# Changing a minibinder's interface with small ubiquitin-related modifier

The target is small ubiquitin-related modifier from green plants.

Target sequence: MTNLPSAATTPVVEKKPAVHESSHVNLKVKSQDGTETPFKIKWTSPLEVLMREYCTQMSLELNSIVFLLDGRPIRAHQTPDQLEMEDGDLIDAMLHQTGGAII

Starting binder: DALERRARFLERRIARLARRIIQLLNAINRLLRQLDRSDDADRRRYLRREAIINIEWLAAVIRSFIRAQRRYREAARRIAAAQ

Backbone model:
């Protein structure tokens, strides 16, 4: 039972958003043509919010875009906090339109 | 201490990115081998498109990898300067 300071006194160390200087994180979404679109969302917000907003701005279908962080697809429910993103991180948006040609 | 936590975070991120680069290179190699063996026009077009997509994903991962390495070197220099 060594651990009152390491466990009990910091029970909120479960990676609370309070570690961040701001409640919001600045992100950029880069399209395949190189255009970067800035976004500001809460650290605790599902990235679906950003994905939908991007697709609305670009007049794209949400399910036609793959969003990548560090080359890995982002899932809609994930948050910037859960992915351990940093302010200024870049998300790549890649268009995957294969429906008509695959038949 | 904060600098050290940031450096360890960046080390883990760099390792993930390196593994992802290898995965994408392997995927590209598989697609190119399949392209080499295919003589069907529709199949070849599909395989080329898939390879291009993977190459674009690879470019994105490499950019993230370089950025993470640069940030790691910056953190390491600040740790050394604090000694």
């Amino acid at each position: 039972m060594t651990n009152l300071p390491s466990a009990a006194t910091t029970p909120v160390v479960e990676k609370k958003p309070a570690v961040h200087e701001s409640s919001h994180v600045n992100l950029k979404v880069k399209s395949q043509d190189g255009t970067e679109t800035p976004f500001k969302i809460k650290w605790t917000s599902p990235l679906e919010v950003l994905m939908r907003e991007y697709c609305t701005q670009m007049s794209l279908e949400l399910n036609s875009i793959v969003f990548l962080l560090d080359g890995r697809p982002i899932r809609a429910h994930q948050t910037p906090d859960q992915l351990e993103m940093e302010d200024g991180d870049l998300i790549d948006a890649m268009l995957h339109q294969t429906g008509g040609a695959i038949i | 201490d904060a600098l050290e936590r940031r450096a360890r975070f960046l080390e883990r991120r760099i390792a993930r990115l390196a593994r992802r680069i290898i995965q994408l290179l392997n995927a590209i190699n598989r697609l190119l081998r399949q392209l080499d063996r295919s003589d069907d026009a529709d199949r070849r077009r599909y395989l080329r498109r898939e390879a291009i997509i993977n190459i674009e994903w690879l470019a994105a991962v490499i950019r993230s990898f370089i950025r993470a390495q640069r940030r790691y070197r910056e953190a390491a220099r600040r740790i050394a300067a604090a000694q």

All structures and binding outcomes here are computed predictions, not assay results.

## F9Y/R16Q

F9Y/R16Q is predicted to bind more weakly than the starting binder, our initial reference. In the binder's first helix, F9 rests against target E84 and E86, while R16 grazes target D70 and R72. The mutant cannot be placed reliably, so the contacts do not reveal which change matters.

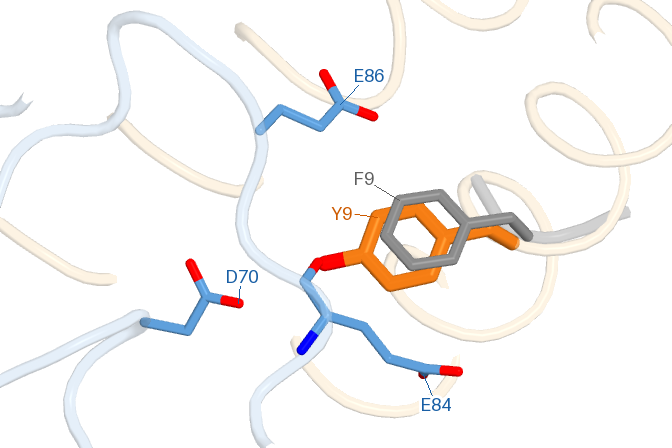
F9Y overlaid on the reference pose, with the old side chain gray, the new one orange, and target D70, E84 and E86 blue. Each close-up shows one of several predicted models, with close polar atoms joined by dashes; a bond that most other predictions lack is treated as absent in the text.

## R13N/R45H/R63M

R13N/R45H/R63M is expected to reduce affinity sharply, and its pose is uncertain. In the reference, binder R13 forms salt bridges with target D70 and D89, and binder R63 with target D92; binder R45 only brushes the target. Removing the positive partners of three aspartates is the likely cost.

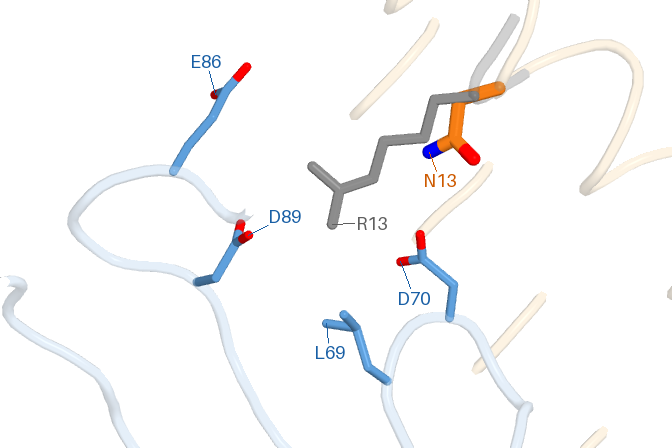
R13N overlaid on the reference pose, near target D70, E86 and D89.

## R20V

R20V is a poorer predicted binder, with no dependable pose. Binder R20 hydrogen-bonds to the backbone of target G71 and lies against target R72 despite their like charges. Valine's short, nonpolar side chain cannot supply that bond, which probably outweighs any relief from repulsion.

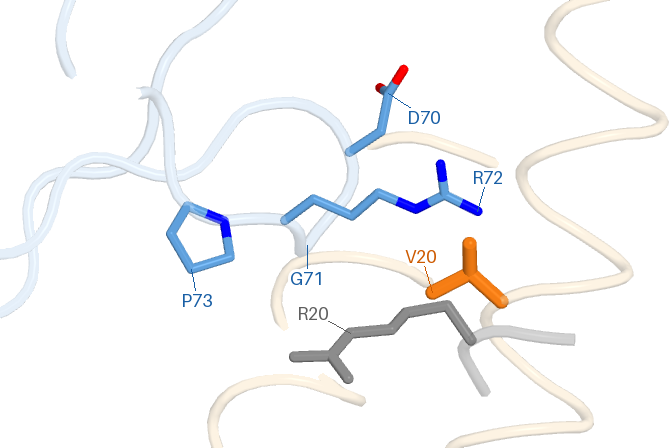
R20V beside target G71, R72 and P73.

## L10A/R13F

L10A/R13F is predicted to destabilize the complex greatly, leaving its geometry unresolved. Binder L10 hardly reaches target E86, so suspicion falls on R13F: an aromatic ring cannot replace salt bridges to the target's acidic loops.

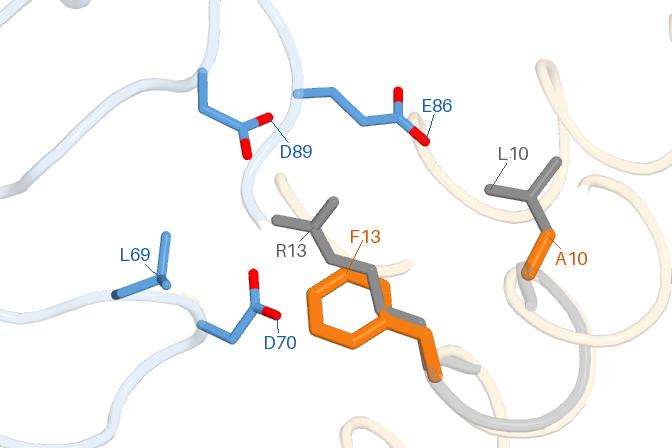
R13F and L10A overlaid on the reference pose, near target D70, E86 and D89.

## L17N

L17N is predicted to bind much more tightly and becomes the reference. Both side chains sit against target D70. In the second helix, binder V61 trades target G71 for D70, and binder A60 loses contact with target D92. These small rearrangements do not explain so large a gain.

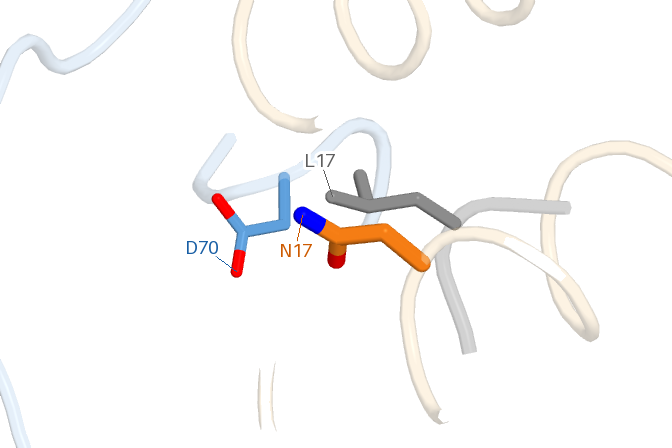
L17N beside target D70.

## R6K/A60I

R6K/A60I is a far poorer predicted binder. Binder R6's salt bridge to target E86 gives way to a glancing lysine contact with target E84. Binder I60 presses against the target strand at D92 and M94, which alanine only skims. The pose shifts, and binder R13 loses its bridge to target D89. Crowding at position 60, lysine's shorter reach, or both may be responsible.

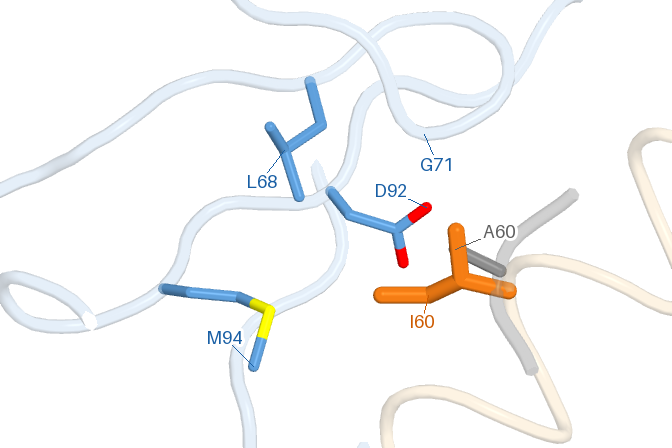
A60I among target L68, G71, D92 and M94.

## R16Q

R16Q alone is expected to reduce affinity greatly and yields no trustworthy pose. Binder R16 has only marginal contact with target R72 and E84, too little to explain the loss. Its positive charge may help attract the acidic surface from a distance.

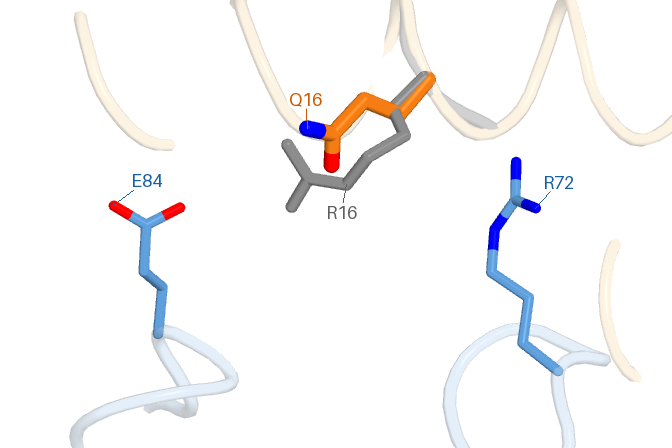
R16Q overlaid on the reference pose, near target R72 and E84.

## L10K/R13Y/E56N

With L10K/R13Y/E56N, predicted binding is much weaker and placement is uncertain. The changes remove binder R13, which pairs with target D70 and D89, and binder E56, which leans on target M94. A lysine one helical turn away apparently cannot make up for these losses.

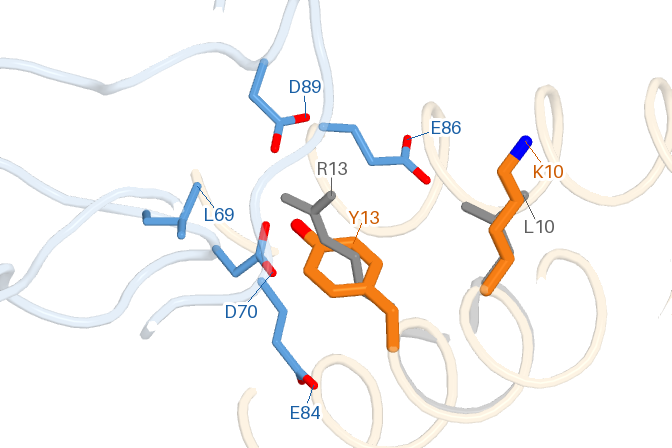
R13Y and L10K overlaid on the reference pose, near target D70, E86 and D89.

## R6N/R13K/R20I/R63L

R6N/R13K/R20I/R63L is predicted to destabilize the complex severely, and no reliable pose emerges. These binder arginines supply salt bridges to target D70, E86, D89 and D92, plus the hydrogen bond to target G71. Only position 13 stays positive, so much of that polar network is presumably lost.

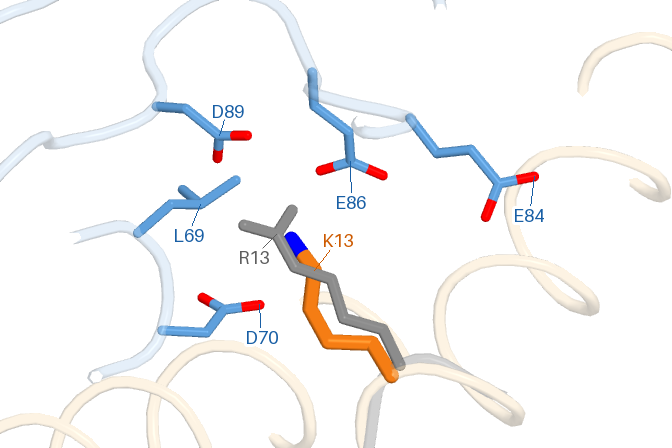
R13K overlaid on the reference pose, near target D70, E86 and D89.

## N17I/I53E/E56Y

N17I/I53E/E56Y is expected to enhance affinity and becomes the reference. Binder I53 has no stable partner, whereas E53 hydrogen-bonds to target H96 and contacts target Q97. Binder I17 still meets target D70, and binder Y56 only grazes target Q32 and M94. The new bond to the target's tail plausibly helps, though the three changes are not separated.

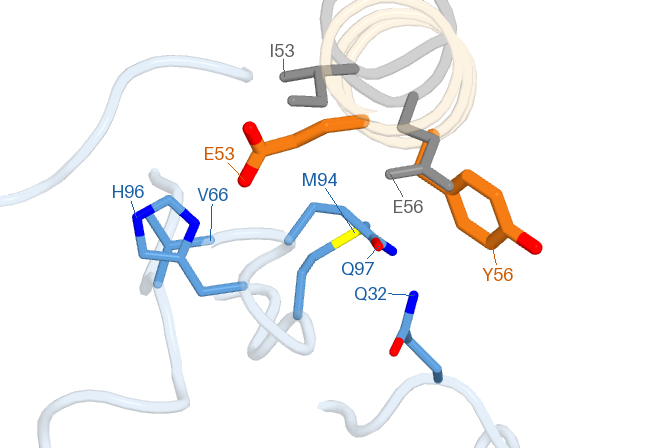
E56Y and I53E with target Q32, M94, H96 and Q97.

## R49N/A60K/V61A

R49N/A60K/V61A is a much poorer predicted binder and cannot be positioned with confidence. In the reference, binder R49 skims the target's tail, binder A60 fits against target D92, and binder V61 against target D70 and G71. Lysine might seem a good partner for aspartate, but, as with A60I, there may be too little room.

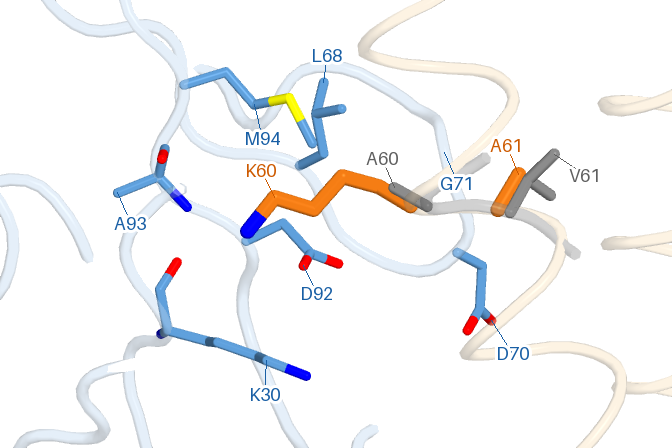
A60K and V61A overlaid on the reference pose, near target D70, G71 and D92.

## R20V/R73A/A76L

R20V/R73A/A76L is predicted to bind more weakly. Binder V20 still touches target G71, but arginine's backbone hydrogen bond and contact with target R72 disappear, and the pose shifts. Binder positions 73 and 76 make no lasting target contact, so R20V, already unfavorable alone, is the probable cause.

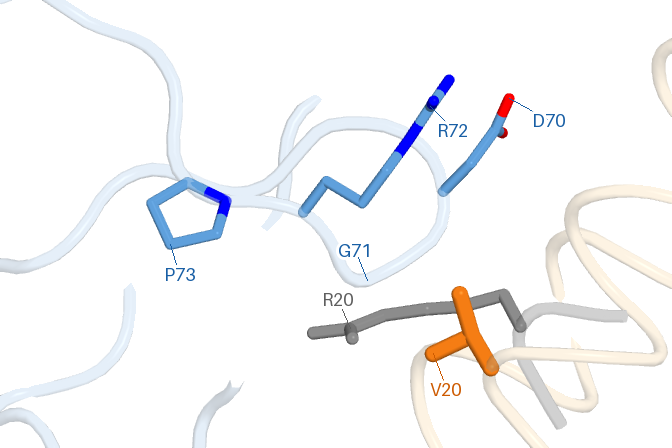
R20V with target D70, G71, R72 and P73.

## E53I/W57F/I62K/Y72F

E53I/W57F/I62K/Y72F is expected to reduce affinity. Binder position 53 loses its hydrogen bond to target H96. Binder F57 keeps tryptophan's contact with target L68 but exchanges target V66 and P73 for M94. The other changes lie outside the interface, suggesting that the lost bond or altered packing matters most.

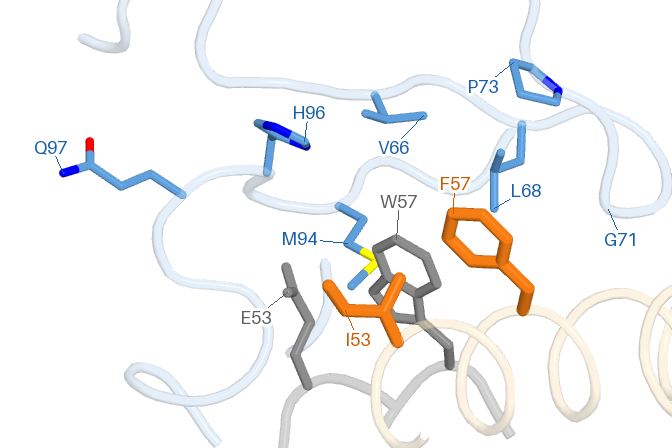
W57F and E53I with target L68, P73, M94 and H96.

## Q23E/R49N

Q23E/R49N is predicted to stabilize the complex and becomes the reference. Binder Q23 scarcely reaches target R72, but E23 forms a salt bridge with it. Binder N49 settles against target Q97, which arginine only brushes. Either may help; note that even this largely acidic site offers a partner for a negative charge.

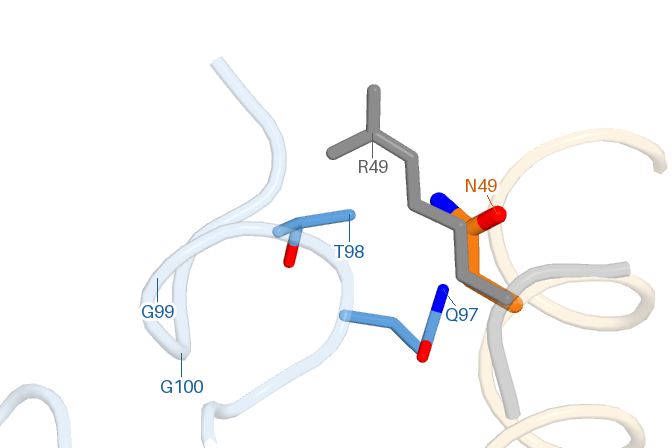
R49N beside target Q97, T98, G99 and G100.

## D42V/W57M/V61A/S64A

D42V/W57M/V61A/S64A is a better predicted binder and takes over as the reference. Binder M57 retains target L68 and P73 and swaps target V66 for M94; flexible methionine may fit this hydrophobic patch well. Binder A61 loosens its contact with target D70 and G71, binder A64 stays against target D70, and binder position 42 remains unengaged.

R49N and V61A have now each appeared in an improved mutant, which points to A60K as the likely problem in R49N/A60K/V61A.

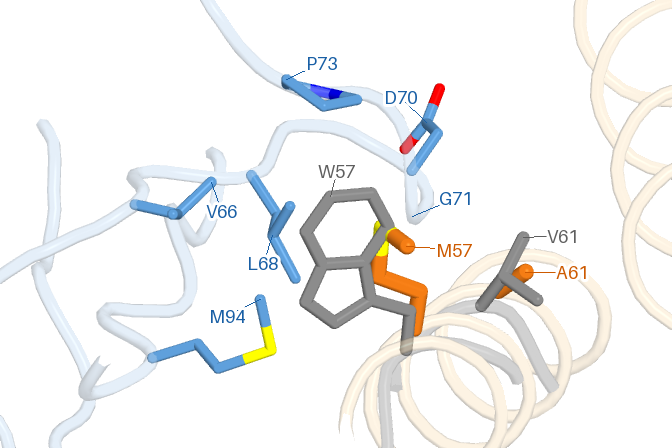
W57M and V61A with target L68, D70, G71, P73 and M94.

## R13K/R20W/Y56H/A61R

R13K/R20W/Y56H/A61R is predicted to bind far more weakly. Binder R13 bridges target D70, E86 and D89, but lysine reaches only D70, perhaps because it lacks arginine's broad, multi-donor head. Binder W20 loses the hydrogen bond to target G71; binder R61 supplies one, but brings positive charge near target R72. Binder H56 loses target Q32, and the salt bridges of binder R16 and E23 also vanish.

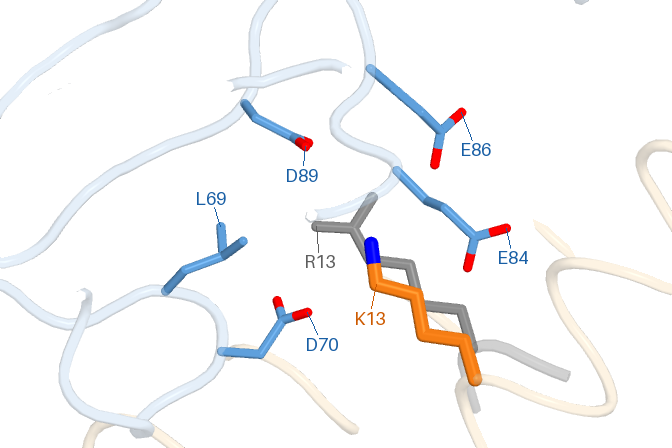
R13K among target D70, E86 and D89.

## R13N/R20Q/I52H/E53Y

R13N/R20Q/I52H/E53Y is expected to reduce affinity steeply. Binder N13 and H52 lose steady target contact, and binder Q20 merely grazes target G71. Binder Y53 still rests on target M94 and Q97, but without glutamate's hydrogen bonds. The pose shifts, plausibly because both helices lose polar anchors at once.

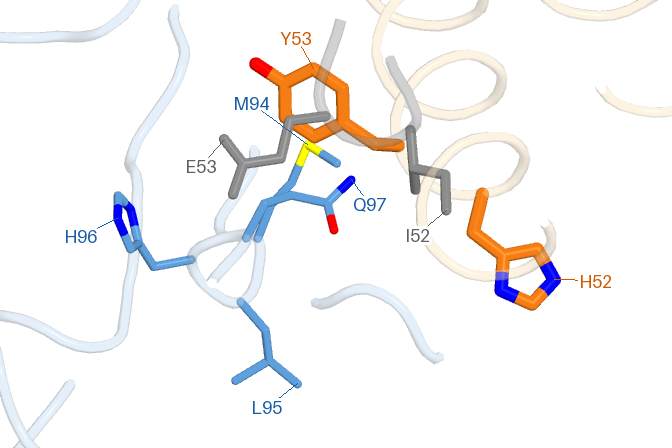
E53Y and I52H beside target M94, H96 and Q97.

## The resulting design

The best design is the D42V/W57M/V61A/S64A mutant, predicted to bind much more tightly than the starting binder. Altogether it carries L17I/Q23E/D42V/R49N/I53E/E56Y/W57M/V61A/S64A.

Final sequence: DALERRARFLERRIARIARRIIELLNAINRLLRQLDRSDDAVRRRYLRNEAIENIYMLAAAIRAFIRAQRRYREAARRIAAAQ

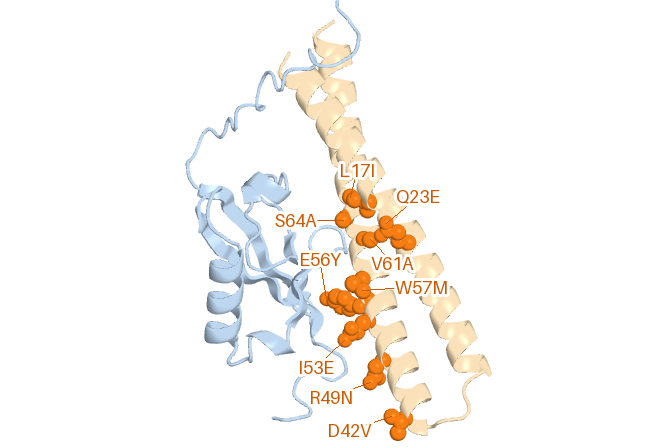
The final complex, with the target pale blue, the binder pale orange, and side chains that differ from the start as orange spheres.

## What this target wants from a binder

The predictions favor arginines facing the target's acidic residues. Binder R13 is central, bridging target D70, E86 and D89, with further salt bridges from binder R6, R16, R63 and R71. Binder R20 holds the backbone of target G71. Single changes support keeping R16 and R20; the case for the others rests on contacts or combined changes.

They also favor glutamate at binder positions 23 and 53, facing target R72 and H96, and a hydrophobic side chain such as methionine at binder position 57, over target L68, P73 and M94. At binder position 17, asparagine greatly outperforms leucine, yet isoleucine appears in the best design, so polarity does not seem required.

The predictions argue against replacing binder R13, even with lysine, removing hydrogen bonding at binder positions 20 or 53, and enlarging binder A60 where it faces the target's strand.